The binder, a nanobody, covers a surface of a bacterial DUF3461 family protein where a hydrophobic helical patch with an acidic rim lies beside strands and loops.

Target: MSDFPTLEELGVTSTEEVVRYSLSREAHLDVLKIHYKRRSGSLLAKSKKFHFRRGLNHSGEAKGEVNCTVQHVSPQLLLAIEELRSLMAERPIRKRAEIKKAIYEKLDNLDVVIDSKLQHLRQQLDDLD

Starting nanobody: QVQLQESGGGLVQAGSSLRLACAATGSISGRSVMGWYRQAPGKQRGMVAIINSRGSTFYADSVKGRFTISRDNAKNTVYLQMNSLKPEDTATYYCHAELPPRDEIYLASSDYWGQGTQVTVSS

A model of the two together, with the target as the first chain:
């Protein structure tokens, strides 16, 4: 699991089970929500929420000298998002390969069924005069 | 709780190198993300480089290839090696540390800032 060290440090260790993620704002917090696919034998979809404060300028800059507190995104969140983007970018490729494999399996099964039916029809012809 | 002390700033000529250090004291998690931000007069404070405890890094585009962040977890110290310095790199450089959210509940991450160290790059 070394490909996603920030996710691992947050406690997101089953990365292949991650379906999607979302970002939202609750008051002064950025909220990362990670959705997992439902596991076999589980009735509930699982998700985890992580709350990140935005950094503020130190009081010397915010207190009467220069306008505005400038907020910056949490560095843990930045690293986690980059890892999640990489994880999600791999998903279309993997899913496409899985779809191709499933299609090839159906074609192979159809070939077997067609061959079996041809055998039965040929046998029926041979059984007639 | 956590205090961050920067060092290594100064006045240098363009093309020169500097190495900044940030030592953390107090209780700092081995799961922390530390980094450097900079602020030039009249500009907003911006991220320069960040590093987690396992060595994952992220850099602003303007410093990629010239700056290298590194971390000594045993000393709770983060370094910024700044090579090929340009006048545009002139700023106050601030060390930052963020502790992760403690669990899956409502508690958010905590962050800490150093006092800043001045880096001035002359033409």
């Amino acid at each position: 699991m070394s490909d996603f060290p920030t996710l691992e440090e947050l406690g997101v260790t089953s990365t292949e089970e991650v379906v999607r993620y979302s970002l939202s704002r609750e008051a002064h917090l950025d909220v990362l929500k990670i959705h997992y696919k439902r596991r076999s034998g589980s009735l509930l979809a699982k998700s985890k929420k992580f709350h990140f404060r935005r950094g503020l300028n130190h009081s010397g800059e915010a207190k009467g000298e220069v306008n505005c507190t400038v907020q910056h995104v949490s560095p843990q969140l930045l690293l986690a998002i980059e890892e999640l983007r990489s994880l999600m970018a791999e998903r279309p490729i993997r899913k496409r390969a899985e779809i191709k494999k499933a299609i090839y399996e159906k074609l192979d099964n159809l070939d077997v069924v067609i061959d079996s039916k041809l055998q039965h029809l040929r046998q029926q012809l041979d059984d007639l005069d | 709780q956590v205090q961050l002390q920067e060092s290594g700033g100064g006045l240098v000529q363009a093309g020169s190198s500097l190495r900044l250090a940030c030592a953390a004291t107090g209780s700092i998690s081995g799961r922390s993300v530390m980094g450097w931000y900079r602020q030039a007069p009249g500009k907003q404070r911006g991220m320069v480089a960040i590093i987690n405890s396992r060595g994952s890094t992220f850099y602003a585009d303007s410093v990629k290839g010239r700056f290298t962040i590194s971390r000594d977890n045993a000393k709770n110290t983060v370094y910024l090696q700044m090579n090929s310095l340009k006048p545009e790199d002139t700023a106050t450089y601030y060390c930052h540390a963020e502790l992760p959210p403690r669990d899956e509940i409502y508690l958010a991450s905590s962050d800490y800032w150093g006092q800043g160290t001045q880096v001035t790059v002359s033409s």

All structures and binding outcomes here are computed, not measured. Numbering runs sequentially along each chain, without an antibody scheme.

Initially, binder Val33 and Ile50 rest on the patch formed by target Pro75, Leu78 and Leu79. Each step changes the incumbent, the best design so far. Changed residues always belong to the binder, and their contact partners to the target.

## Step 1

Asn52 hydrogen-bonds to Thr6 and touches Leu79, Arg54 touches Pro5 and forms salt bridges with Glu8 and Glu9, and Tyr106 has no steady partner. How does changing asparagine 52 to arginine, arginine 54 to histidine and tyrosine 106 to histidine affect affinity?

Result: The variant is predicted to fall short of the incumbent. It cannot be placed reliably, but mostly neutral histidine probably serves the glutamates poorly.

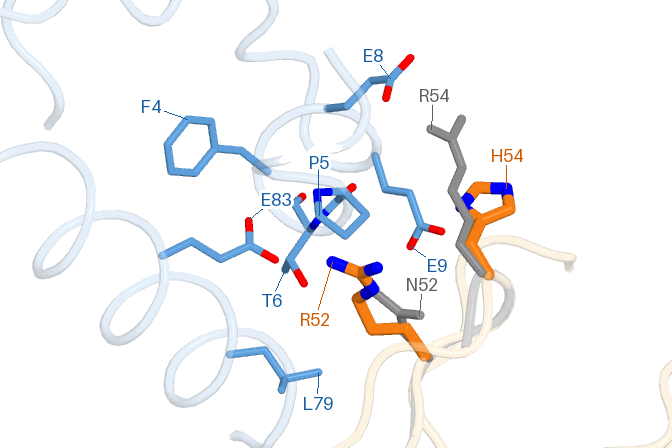
Asparagine 52 to arginine and arginine 54 to histidine (old gray, new orange) near target Thr6, Glu8 and Glu9 (blue). The close-ups each come from a single predicted structure, whose polar contacts are dashed; the description keeps to bonds found in a majority of the models.

## Step 2

Arg54 pairs with the glutamates, Glu104 grazes Lys48 and Lys49, and Asp111 brushes Gly55 and Leu56. Would arginine 54 to phenylalanine, glutamate 104 to proline and aspartate 111 to asparagine mature affinity?

Result: No, predicted affinity erodes. No dependable pose emerges, though losing the charge of Arg54 is again a suspect.

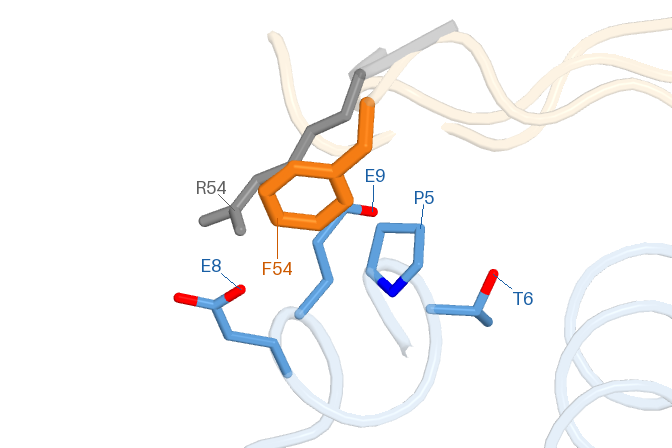
Arginine 54 to phenylalanine near target Pro5, Glu8 and Glu9.

## Step 3

Asn52 meets Thr6 and Leu79, Glu98 lies against Pro75 while hydrogen-bonding to Ser74 and the Gln76 backbone, and Leu107 lacks steady contact. Do asparagine 52 to serine, glutamate 98 to phenylalanine and leucine 107 to phenylalanine gain binding?

Result: Yes, predicted binding rises, and all three are kept. The pose shifts: Phe98 rests on Pro75, Ser52 grazes Leu79 and Phe107 grazes Arg53. Binder Ser56 gains a hydrogen bond to Glu83, while Arg54 loses its Glu9 bridge. An aromatic ring may suit the nonpolar proline, though its contribution is not isolated.

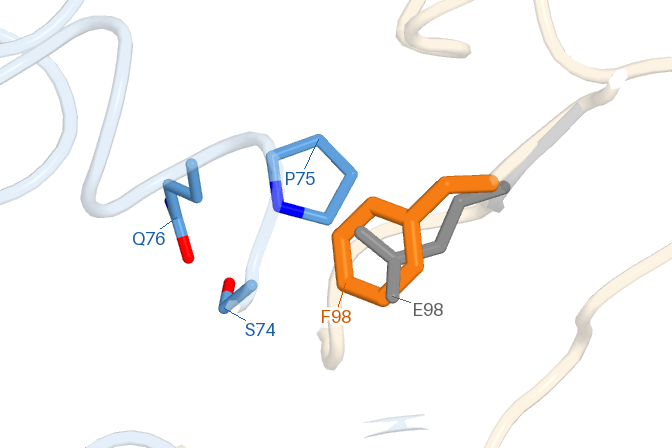
Glutamate 98 to phenylalanine near target Ser74, Pro75 and Gln76.

## Step 4

Val33 touches Pro75 and Leu79, and Ser56 hydrogen-bonds to Glu83. Is valine 33 to isoleucine with serine 56 to arginine an improvement or a regression?

Result: A predicted improvement, and both carry forward. Ile33 also reaches Gln76, while Arg56 touches Pro5 and forms a salt bridge with Glu83. Fuller packing and complementary charge may both help.

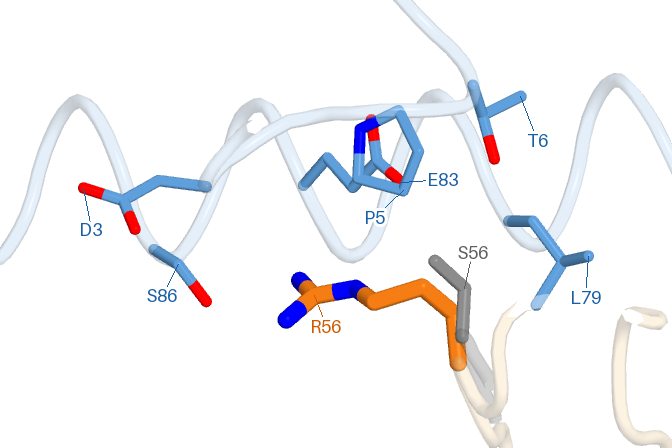
Serine 56 to arginine near target Pro5 and Glu83.

## Step 5

Arg31 grazes Glu9, Phe58 lies against Leu78 and Glu82, and Asp111 now hydrogen-bonds to His72. Would arginine 31 to asparagine, phenylalanine 58 to glutamate and aspartate 111 to lysine be worth keeping?

Result: No, predicted binding declines sharply, without a reliable pose. Glu58 plausibly sacrifices hydrophobic contact and repels target Glu82.

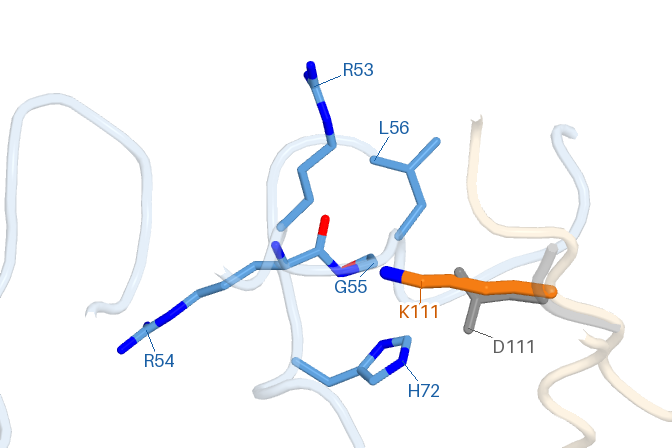
Aspartate 111 to lysine near target Leu56 and His72.

## Step 6

Arg54 engages Pro5 and Glu8, Phe98 covers Pro75, and Asp111 bonds to His72. Which way does affinity move with arginine 54 to serine, phenylalanine 98 to valine and aspartate 111 to asparagine?

Result: Steeply downward, by prediction. The placement is uncertain, but shorter side chains at 54 and 98 would probably surrender a salt bridge and packing.

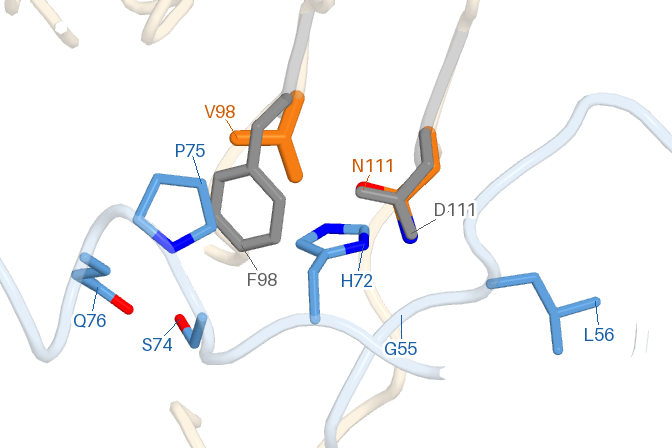
Aspartate 111 to asparagine and phenylalanine 98 to valine near target His72 and Pro75.

## Step 7

Thr57 skims Leu79 and Glu82, Phe58 contacts Leu78 and Glu82, and Glu104 has no steady partner. How does a variant with threonine 57 to tryptophan, phenylalanine 58 to leucine and glutamate 104 to arginine compare with the incumbent?

Result: It is predicted to outperform the incumbent, and replaces it. Contacts at all three positions are unchanged, leaving the gain unexplained. Position 58 apparently needs no aromatic ring.

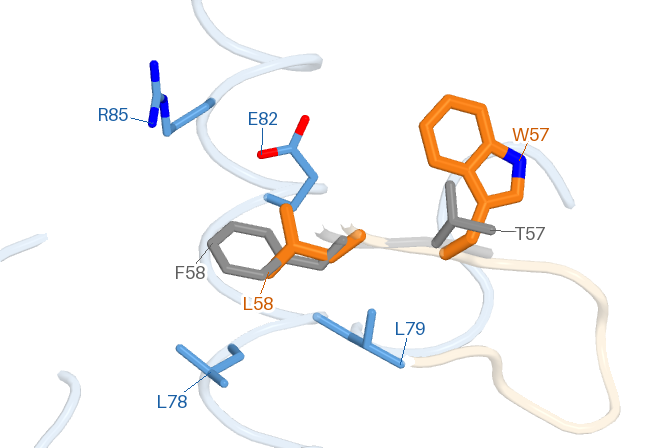
Phenylalanine 58 to leucine and threonine 57 to tryptophan near target Leu78, Leu79 and Glu82.

## Step 8

In CDR3, Leu99 lacks steady contact, Pro101 brushes Gln76, and Asp111 bonds to His72. Would leucine 99 to isoleucine, proline 101 to tyrosine and aspartate 111 to asparagine mature affinity?

Result: No, computed affinity erodes greatly. No trustworthy pose explains why, although these changes could reshape the loop.

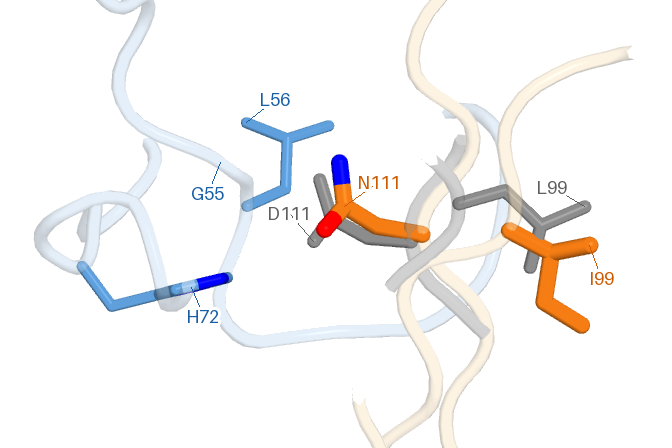
Aspartate 111 to asparagine and leucine 99 to isoleucine, with target Leu56 and His72.

## Step 9

Arg31 grazes Glu9 and Gln76, Ser52 skims Leu79, and Ser109 has no lasting contact. Do arginine 31 to phenylalanine, serine 52 to tryptophan and serine 109 to tryptophan gain binding?

Result: No, a large loss is predicted, with no settled pose. Tryptophan may be too bulky for the space beside target Leu79.

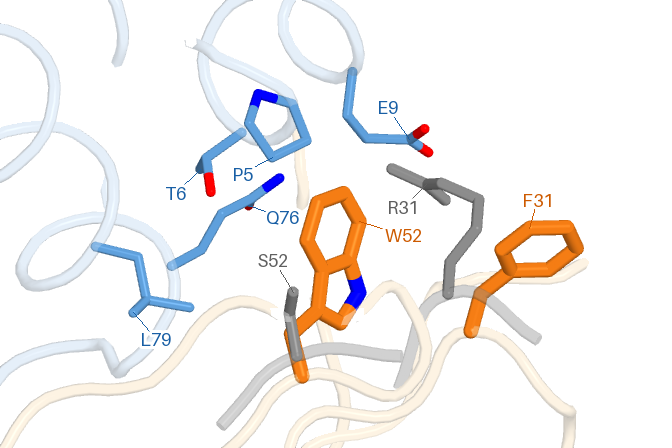
Serine 52 to tryptophan and arginine 31 to phenylalanine near target Glu9, Gln76 and Leu79.

## Step 10

Ser52 skims Leu79, Leu58 contacts Leu78 and Glu82, and Pro100 brushes Gln76. Are serine 52 to aspartate, leucine 58 to histidine and proline 100 to alanine an improvement or a regression?

Result: A large predicted regression. Asp52 sits against Leu79, His58 retains only Leu78, and Ala100 still brushes Gln76. Binder Arg54 loses its Glu8 bridge. A carboxylate against leucine, near the acidic rim, is probably costly.

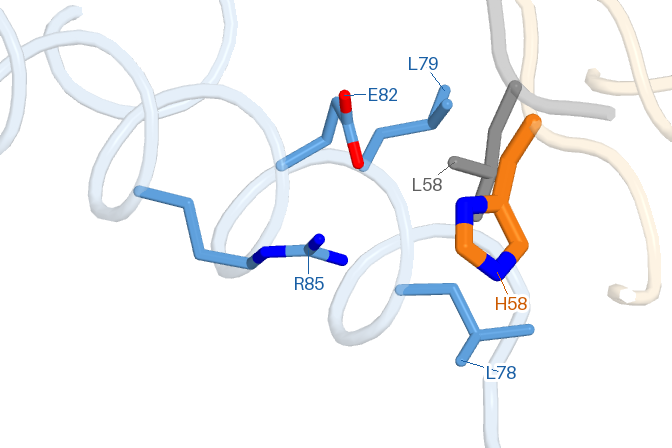
Leucine 58 to histidine near target Leu78 and Glu82.

## Step 11

Arg56 now lies along Leu79 and Glu83 and hydrogen-bonds to Ser86, Phe98 covers Pro75, and Pro100 grazes Gln76. Would arginine 56 to tyrosine, phenylalanine 98 to leucine and proline 100 to threonine be worth keeping?

Result: No, modelled binding declines steeply. The pose is unresolved, but losing both a charge beside target Glu83 and a ring over Pro75 could be responsible.

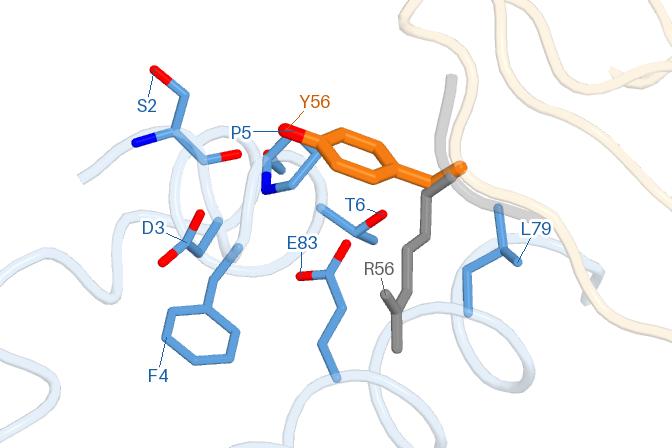
Arginine 56 to tyrosine near target Pro5, Leu79 and Glu83.

## Step 12

Ile50 spans Pro75, Leu78 and Leu79, His96 hydrogen-bonds to His72, and Phe98 covers Pro75. Which way does affinity move with isoleucine 50 to phenylalanine, histidine 96 to threonine and phenylalanine 98 to histidine?

Result: Downward, by prediction. His98 keeps Pro75 and binder Pro100 settles against Gln76, but Phe50 loses Leu79, Thr96 has no steady partner, and Asp111 loses its His72 bond. Poorer fit at both the patch and target His72 is a likely cause.

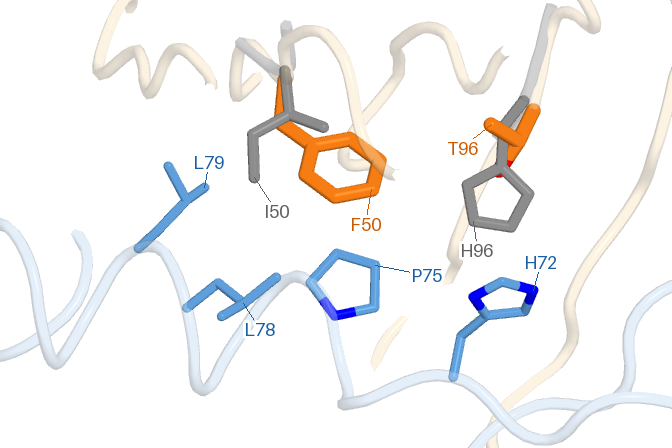
Isoleucine 50 to phenylalanine and histidine 96 to threonine near target His72, Pro75 and Leu79.

## Step 13

Ile50 spans the hydrophobic patch, Arg56 meets Leu79, Glu83 and Ser86, and Pro101 grazes Gln76. How does a variant with isoleucine 50 to tyrosine, arginine 56 to tyrosine and proline 101 to alanine compare with the incumbent?

Result: It is predicted to fall far short and cannot be positioned with confidence. Tyr50 may crowd the patch, while Tyr56 offers the rim no positive charge.

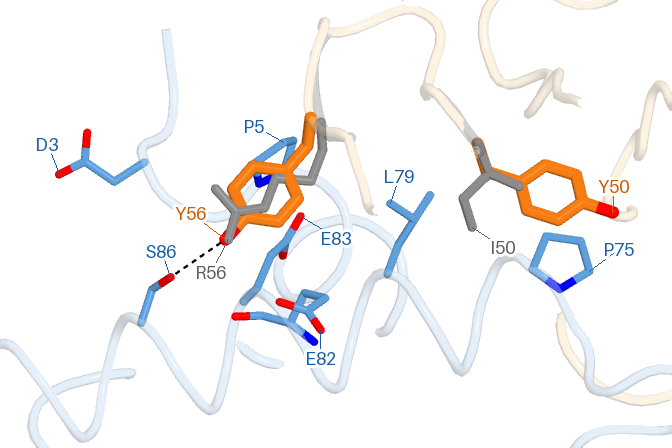
Arginine 56 to tyrosine and isoleucine 50 to tyrosine near target Pro75, Leu79 and Glu83.

## Step 14

Arg31 lightly touches Glu9 and Gln76, and Pro100 brushes Gln76. Would arginine 31 to tyrosine with proline 100 to glutamine mature affinity?

Result: No, predicted affinity stays about flat, and the incumbent remains. Tyr31 rests against Glu9 and Gln76, and Gln100 hydrogen-bonds to Gln76, but binder Asp111 loses its His72 bond. These effects may cancel.

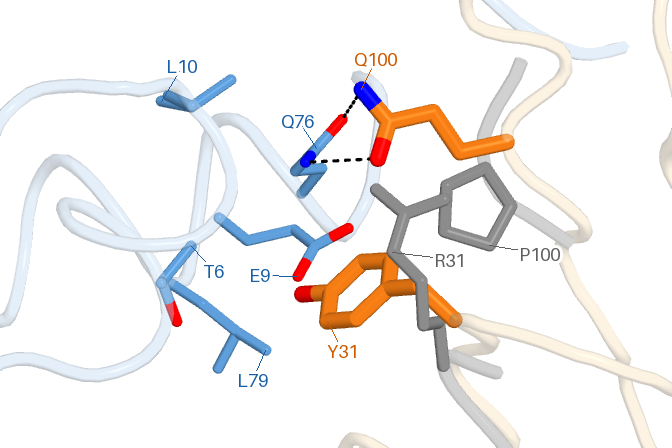
Arginine 31 to tyrosine and proline 100 to glutamine near target Glu9 and Gln76.

## Step 15

Ile50 spans the patch, Arg54 touches Pro5 and bridges to Glu8 and Glu9, and Phe98 covers Pro75. Do isoleucine 50 to phenylalanine, arginine 54 to alanine and phenylalanine 98 to tyrosine gain binding?

Result: No, they lose predicted binding. In a shifted pose, Tyr98 adds Gln76 contact and a hydrogen bond to Ser74, but Phe50 retains only Pro75 and Ala54 only Pro5. The lost leucine contacts and salt bridges probably outweigh the additions.

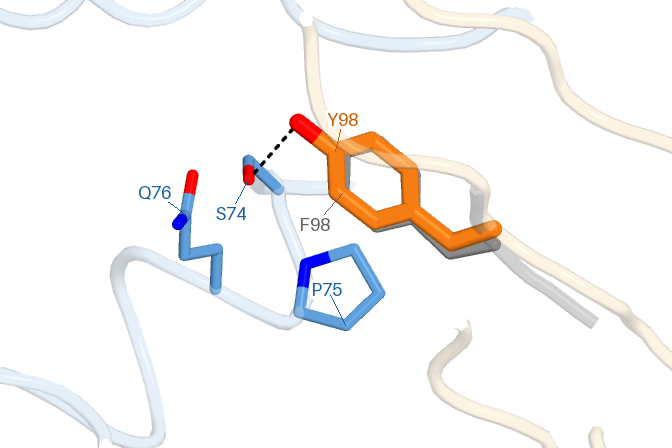
Phenylalanine 98 to tyrosine near target Ser74, Pro75 and Gln76.

## Step 16

Pro101 grazes Gln76, Ile105 has no steady partner, and Asp111 bonds to His72. Are proline 101 to tyrosine, isoleucine 105 to proline and aspartate 111 to asparagine an improvement or a regression?

Result: A predicted improvement, and all are kept. Asn111 lies against Leu56 and hydrogen-bonds through its backbone to Ser59, Pro105 grazes His51, and Tyr101 lacks steady contact. Binder Tyr37 also gains Leu56. Step 8 shares two of these changes, suggesting that Pro105 favors a useful loop shape, that Ile99 disrupts one, or both.

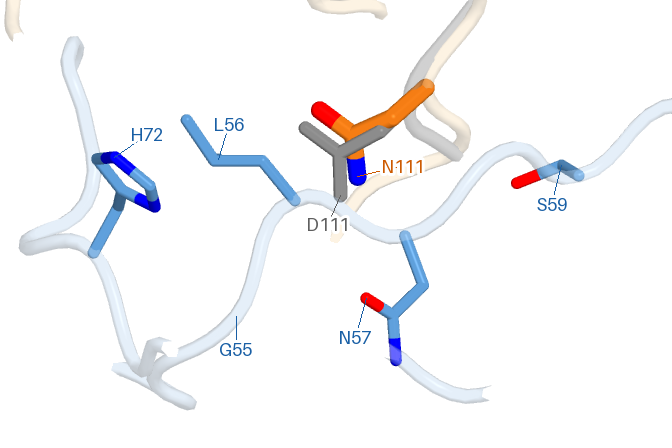
Aspartate 111 to asparagine near target Leu56, Ser59 and His72.

## What the predictions favor

The best design combines steps 3, 4, 7 and 16. It has a confidently modelled interface and is predicted to bind far better than the start.

Final nanobody: QVQLQESGGGLVQAGSSLRLACAATGSISGRSIMGWYRQAPGKQRGMVAIISSRGRWLYADSVKGRFTISRDNAKNTVYLQMNSLKPEDTATYYCHAFLPYRDRPYFASSNYWGQGTQVTVSS

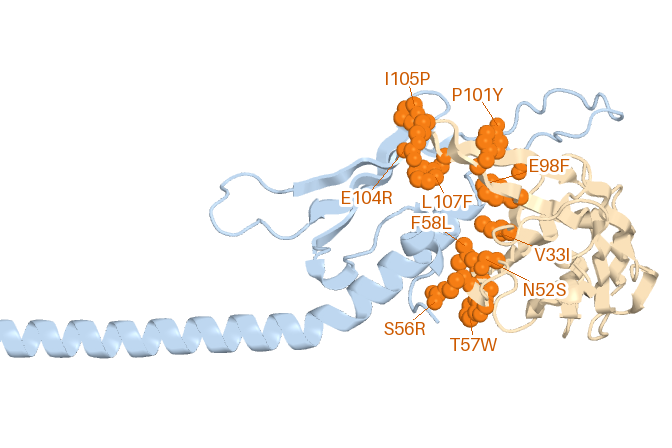
The final complex, with the target pale blue, the binder pale orange and changed side chains as orange spheres.

The predictions favor aliphatic side chains at binder positions 33, 50 and 58 over target Pro75, Leu78 and Leu79, with phenylalanine at 98 covering Pro75. Arginines at 54 and 56 complement target Glu8, Glu9 and Glu83.

In the final model, CDR3 also engages the strands and loop. Binder Asp103 pairs with target Arg53, aromatic Tyr106 and Phe107 lie on the strands, and Phe107 and Asn111 supply backbone hydrogen bonds.

Because changes come in groups, individual preferences remain inferences. The predictions argue against aromatic rings at 50, bulk or charge at 52, polar residues at 58, smaller side chains at 98, and removing the positive charge at 54 or 56.